The starting design is a 116-residue nanobody that sits against strands and neighbouring loops of its target, a bacterial MaoC/PaaZ C-terminal domain-containing protein. All structures and binding outcomes here are computed, not measured.

Target: MLSPSEKKPSVGEALQPLDAGRIARSTLAFFGPASGDYHPIHLDIDVARSAGCDDVFAHGMLSMAYLARVLTNWVDQRQIRTLRGRFTAVTPIFGRPICSAVVTQISESSDGEQIATLELTTQLEDGTQTIFGSATVAI

Starting design: EVQLQASGGGLVQAGGSLRLSCAASRSIAKVHSLGWYRQAPGKQRELVASIFASDLELYPDSVKGRFAISRDNAENTVYLQMNSLKPEDTAVYYCNTRRGRGQNFWGQGTQVTVSS

The predicted pose of the binder on its target:
Amino acid sequence: MLSPSEKKPSVGEALQPLDAGRIARSTLAFFGPASGDYHPIHLDIDVARSAGCDDVFAHGMLSMAYLARVLTNWVDQRQIRTLRGRFTAVTPIFGRPICSAVVTQISESSDGEQIATLELTTQLEDGTQTIFGSATVAI
Amino acid sequence: EVQLQASGGGLVQAGGSLRLSCAASRSIAKVHSLGWYRQAPGKQRELVASIFASDLELYPDSVKGRFAISRDNAENTVYLQMNSLKPEDTAVYYCNTRRGRGQNFWGQGTQVTVSS
């Protein structure tokens, strides 16, 4: 596992994962105004149920923020060149996302910058995968 | 392609122990996660243990303290130690690996039956 004091990764090494903790209703209530995403599907259980969910669920941007934190716990955010995620399931209220990252490639950009490519995933405590993602990071 | 072969199931009395093994045809050292799931008749498959590349372990409350996941990277084998077994643990147990590029591989199951 990579330590914060070492920024020389090898292919196949894992970053320290992020345990986001259980998402509370207050988490979503605060994230709405903080992000500007006020869509009622994240706050109003009647709206969520009309869309076929049992209860409200996390904003996509909240889930991406957790995923980004795996990287920023390792490097300065200015070193992140790309971050992409594909959602494969909703993250429900009271879910506990565990975000992980594995280095899949080390390369050099045209400017001579060393670039780590990472694959990212978020898995809930119950084993459901909610995000598959990728990132590139200057090292 | 990864092939996963689960073994070690059987019949055991309540309170007993079993150790399941899952042999992988490829390296398990650098995967996103390894897991054990179970499925009882008429129920959905559920996670019972997961170990991440970082060695973080996760367990649902129903098995926490009784089950332990481990791995032997040299032998490409993941284990599930099951202690203090209860009749409610009766199920087919499956191993799983989540690898890069979204790949998700499952083993064939092994039956665990816990008698009261």

Numbering is sequential along each chain, not an antibody scheme. In CDR1, binder His32 lies across the strands, while binder Ser33, Ser50 and Arg98, one from each CDR, hydrogen-bond to target Gln123. The binder's Phe52, Leu56 and Leu58 cover a hydrophobic patch formed by target Pro17 and Ile98.

## Round 1: L58T

Relative to the starting design, is L58T a tighter or a looser binder?

Prediction: Much tighter, and L58T is carried forward. In CDR2, the smaller, more polar threonine rests on target Ile98, as leucine did. Binder His32 and the Gly102 backbone gain hydrogen bonds to target Glu119, while binder Tyr37 loses its bond to target Gly127. The benefit may come from the whole interface settling differently.

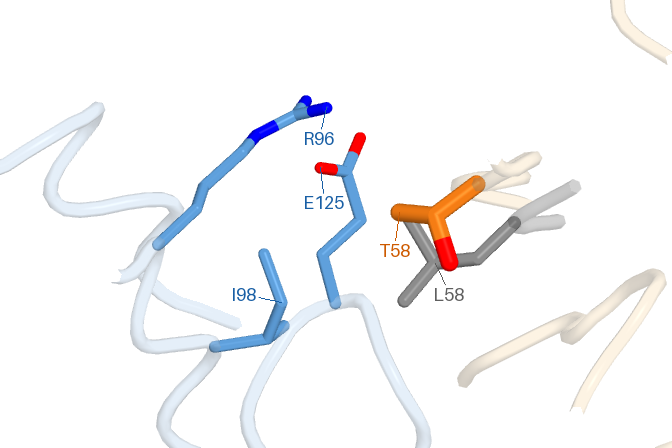
L58T beside target Arg96, Ile98 and Glu125, with the old side chain gray, the new one orange and target residues blue. In every panel, a dashed line is a polar contact in that particular model; only those that persist from model to model count as bonds in the text.

## Round 2: L56R/G102H

A colleague asks how L56R/G102H binds compared with the best design so far. What would you say?

Prediction: Far more poorly. Binder Leu56 grazed target Pro17, Asp19 and Ile98, and the backbone of CDR3's Gly102 bonded to target Glu119. The variant has no reliable placement, so neither mutation can be singled out.

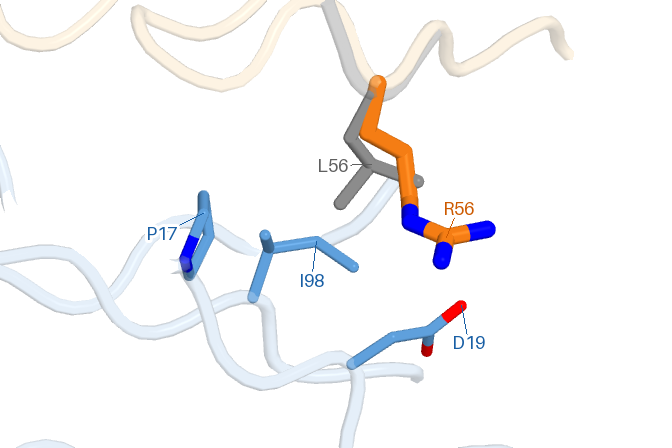
L56R, laid onto the earlier design's pose, near target Pro17, Asp19 and Ile98.

## Round 3: K30F/S33A

Does K30F/S33A tend to improve or spoil binding?

Prediction: It spoils it badly, leaving no trustworthy pose. In CDR1, Lys30 lay against target Gly12 and Ser33 bonded to target Gln123. Alanine lacks the hydroxyl for that bond, though the bulky phenylalanine could also be responsible.

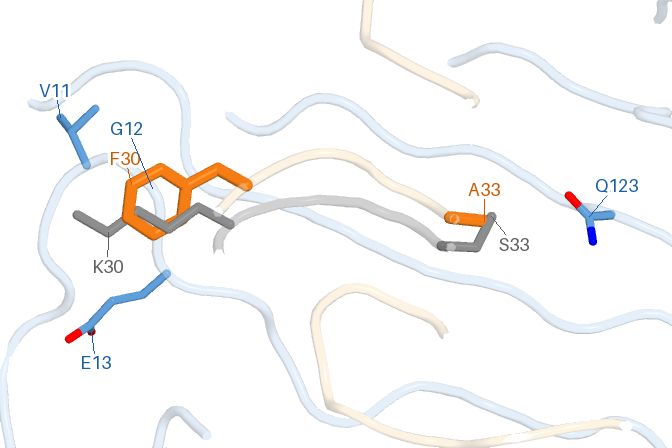
K30F/S33A with target Val11, Gly12, Glu13 and Gln123.

## Round 4: R99F

Does the nanobody bind better with R99F?

Prediction: No, worse. Arg99 in CDR3 only brushed target Glu119, and phenylalanine finds no lasting contact. Losing a positive charge near that glutamate may be the cost.

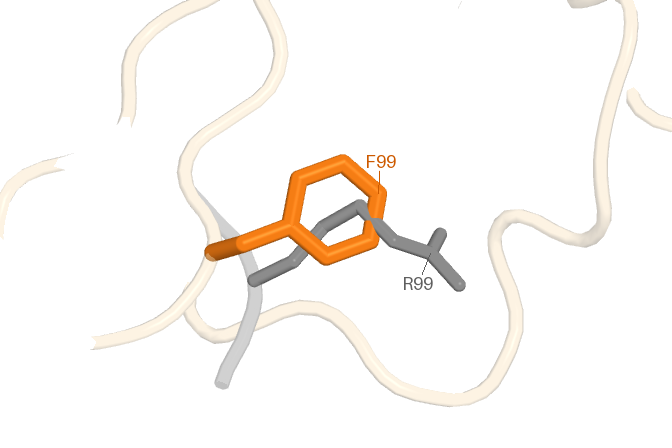
R99F, with no target residue close enough to draw.

## Round 5: A53P

How does A53P affect the favourability of binding?

Prediction: It is about unchanged, and the mutation is not kept. Ala53 in CDR2 skimmed target Ala14, Leu15 and Pro17. Proline settles against Ala14, and binder Lys64 gains a salt bridge to target Glu125, but these added contacts bring no clear advantage.

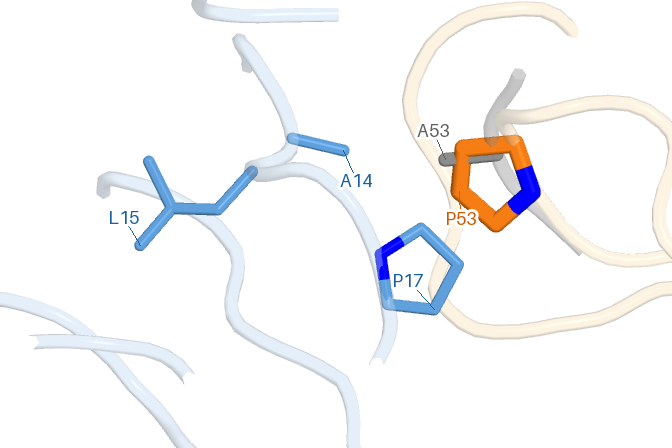
A53P beside target Ala14, Leu15 and Pro17.

## Round 6: G100E/G102D

Would ordering G100E/G102D give you a better binder?

Prediction: No, a worse one. In CDR3, position 100 stays marginally in touch with target Glu119. Binder Asp102 trades glycine's backbone bond to Glu119 for a salt bridge to target Arg86 and contact with Phe132, and binder Arg98 gains a hydrogen bond to target Gln129. Two new negative charges near Glu119 may outweigh these gains.

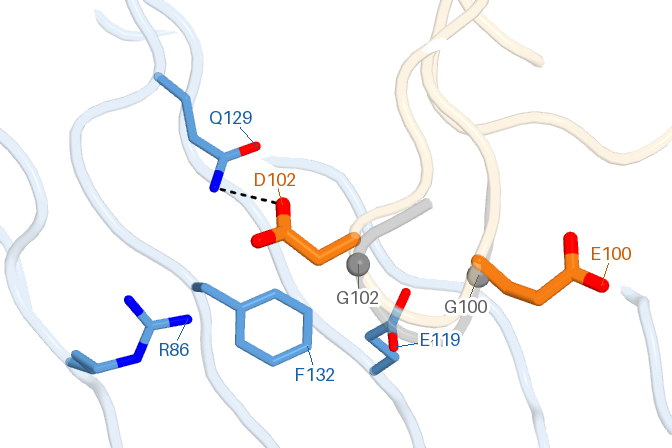
G100E/G102D with target Arg86, Glu119, Gln129 and Phe132.

## Round 7: K30N/G100S

Is K30N/G100S tighter or looser than the best design so far?

Prediction: Tighter, and both mutations are carried forward. Binder Asn30 keeps lysine's contact with target Gly12, adds Glu13 and hydrogen-bonds to the Ala14 backbone. Binder Ser100 lightly touches target Val102 and Thr104 as well as Glu119. Elsewhere, binder His32 packs against target Ser100, and binder Lys64 approaches the like-charged target Arg22. The new hydrogen bond may help, but neither mutation is tested alone.

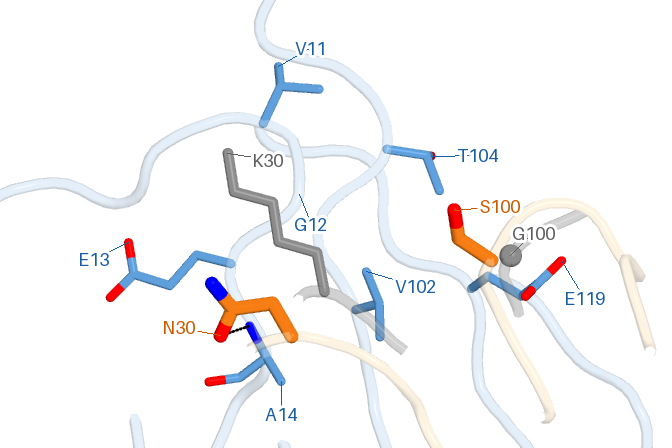
K30N/G100S with target Val11 to Ala14, Val102, Thr104 and Glu119.

## Round 8: E57T

Your colleague wonders whether E57T binds more strongly or more poorly. What is your opinion?

Prediction: More strongly, and E57T is carried forward. Neither glutamate nor threonine holds a steady target contact at this CDR2 position, so contacts do not explain the gain. Removing a negative charge might suit a site with several acidic residues.

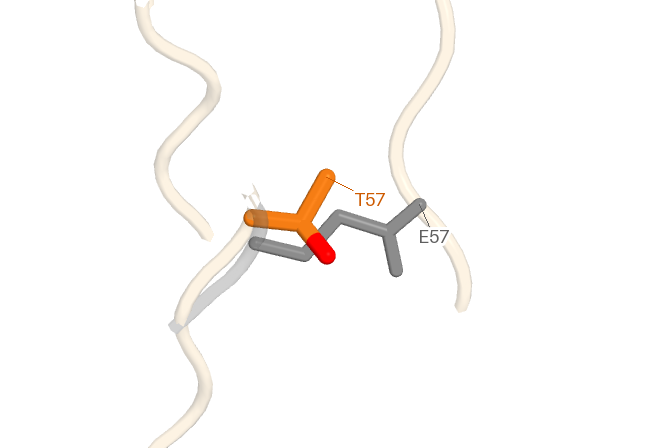
E57T, with no target residue near enough to show.

## Round 9: R99F

On this updated background, does R99F improve or spoil binding?

Prediction: It spoils it again. Both side chains only graze target Glu119, and binder His32 loses its packing against target Ser100. The repeat suggests that arginine is useful here despite its scant contact.

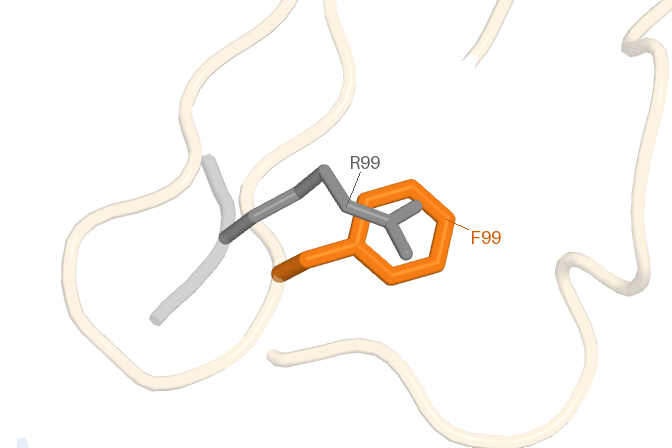
R99F, with no target residue within drawing range.

## Round 10: H32T

Does the nanobody bind better with H32T?

Prediction: No, far worse. Binder His32 hydrogen-bonded to target Ser100, Glu119 and Thr121, and also lay against Ala101, Val102 and Leu120. Threonine scarcely reaches target Ser100, Val102 and Thr121. It is probably too short to replace a ring that supplies both packing and polar bonds.

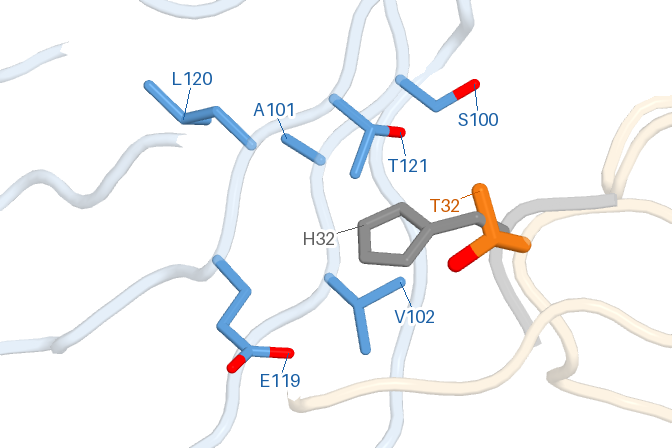
H32T against target Ser100 to Val102 and Glu119 to Thr121.

## Round 11: R98W

What does R98W do to the favourability of binding?

Prediction: It falls sharply. Arg98 in CDR3 hydrogen-bonded to target Gln123 and the Gly127 backbone while leaning on Gln129. Tryptophan retains only the Gln129 contact, suggesting that aromatic bulk cannot stand in for those bonds.

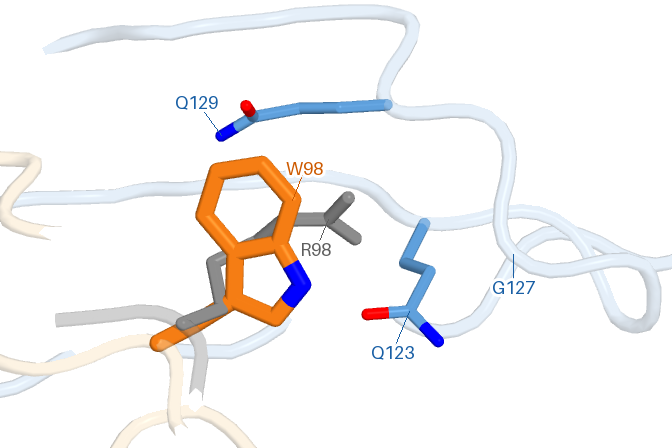
R98W with target Gln123, Gly127 and Gln129.

## Round 12: R98A

Would ordering R98A get you a better binder than you have now?

Prediction: No, a worse one. Alanine gives up arginine's bonds and packing, and just brushes target Gln123. Binder Arg101 also loses its backbone bond to target Glu119, and the parting of binder Lys64 from target Arg22 does not compensate. Both replacements point to the value of arginine's hydrogen bonds.

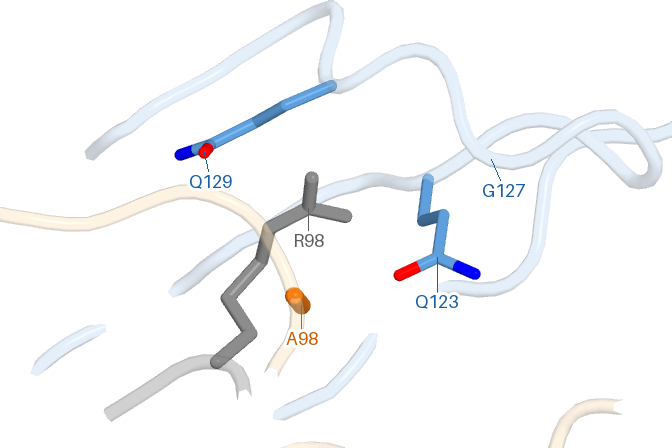
R98A with target Gln123, Gly127 and Gln129.

## Round 13: F52M

Does F52M make a tighter or a looser binder?

Prediction: Much looser. Phe52 in CDR2 rested on target Pro17, Ile98 and Gln123, and the methionine variant cannot be placed with confidence. A flexible chain may be a poor substitute for the flat ring, although both are hydrophobic.

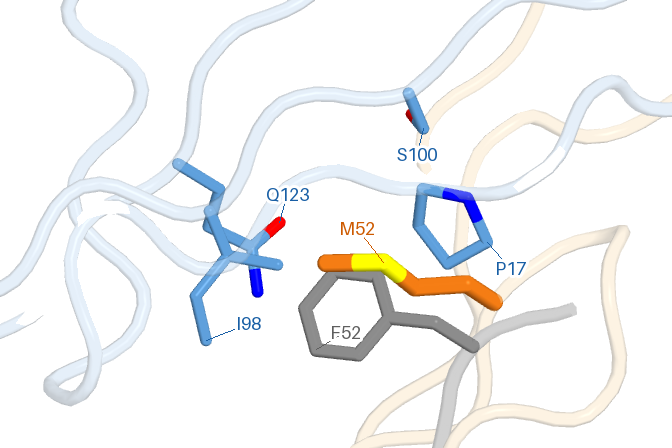
F52M with target Pro17, Ile98, Ser100 and Gln123.

## Round 14: S50R

Your colleague asks how S50R binds compared with the best design so far. What do you expect?

Prediction: Far more poorly. Ser50 in CDR2 hydrogen-bonded to target Gln123, and no dependable pose emerges with arginine. A long, charged side chain may crowd a spot that binder Ser33 and Arg98 already share.

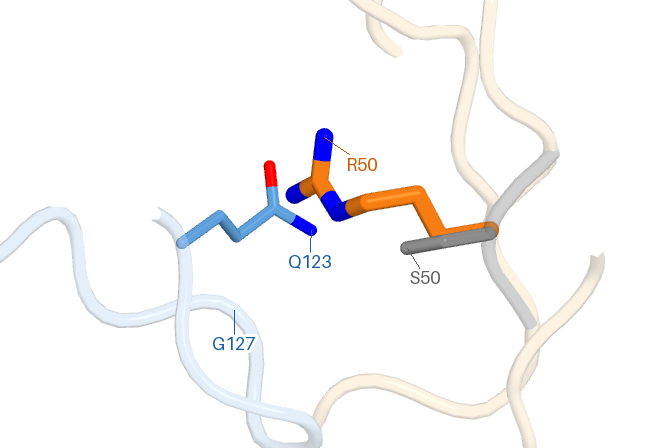
S50R, laid onto the earlier design's pose, near target Gln123 and Gly127.

## Round 15: F52W

Is F52W likely to improve or spoil binding?

Prediction: It spoils it severely. Tryptophan touches the same target residues as phenylalanine, Pro17, Ile98 and Gln123, but binder Ser50 loses its bond to Gln123. Together with the methionine result, this suggests that both size and shape matter here.

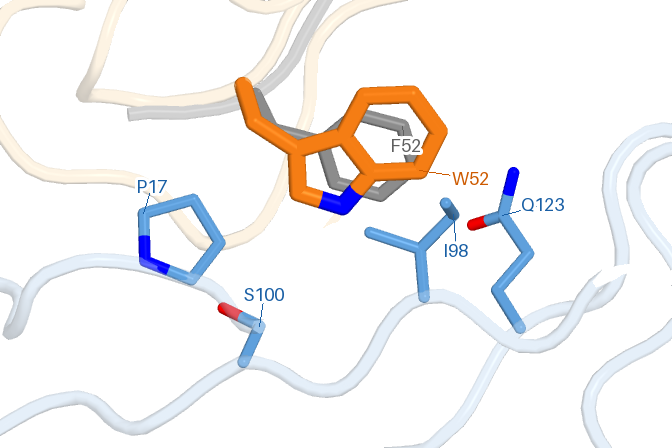
F52W with target Pro17, Ile98, Ser100 and Gln123.

## Round 16: S50Q

Does the nanobody bind better with S50Q?

Prediction: No, worse. Glutamine keeps the bond to target Gln123 and adds one to the Leu124 backbone, and binder Arg98 now packs against Gln123. However, binder His32 loses its bond to target Thr121. As with arginine, a longer side chain here may disturb the surrounding fit.

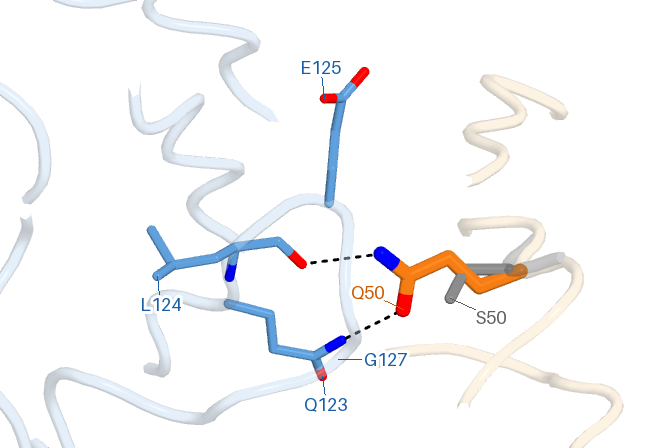
S50Q with target Gln123, Leu124, Glu125 and Gly127.

## What the target wants

The best design overall is K30N/E57T/L58T/G100S, predicted to bind far better than the start, with a confidently modelled interface.

Final design: EVQLQASGGGLVQAGGSLRLSCAASRSIANVHSLGWYRQAPGKQRELVASIFASDLTTYPDSVKGRFAISRDNAENTVYLQMNSLKPEDTAVYYCNTRRSRGQNFWGQGTQVTVSS

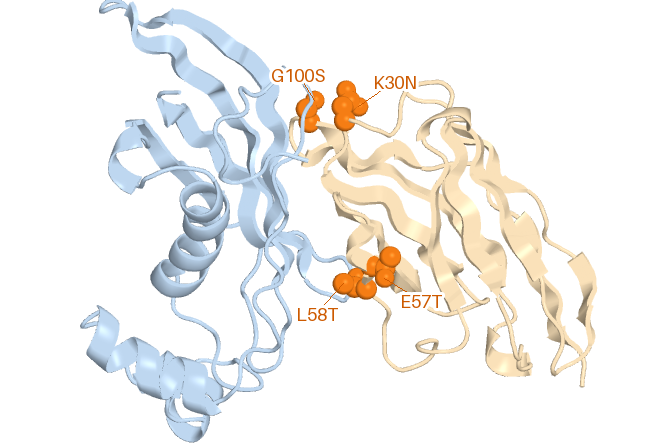
The final complex, with the target pale blue, the binder pale orange and the mutated side chains as orange spheres.

The predictions favour keeping binder His32 across the strands, where it bonds to target Ser100, Glu119 and Thr121. Around target Gln123, they favour the binder's small Ser50, hydrogen-bonding Arg98 and flat Phe52, which also covers target Pro17 and Ile98. Binder Ser33 bonds to Gln123 too, though it is never changed alone.

Around this core, the predictions favour modest, uncharged polar side chains on the binder: threonine at 57 and 58, and Asn30 together with Ser100. They argue against replacing His32, Phe52 or Arg98, lengthening Ser50, exchanging Arg99 for phenylalanine, or placing a pair of acidic residues in CDR3 near target Glu119.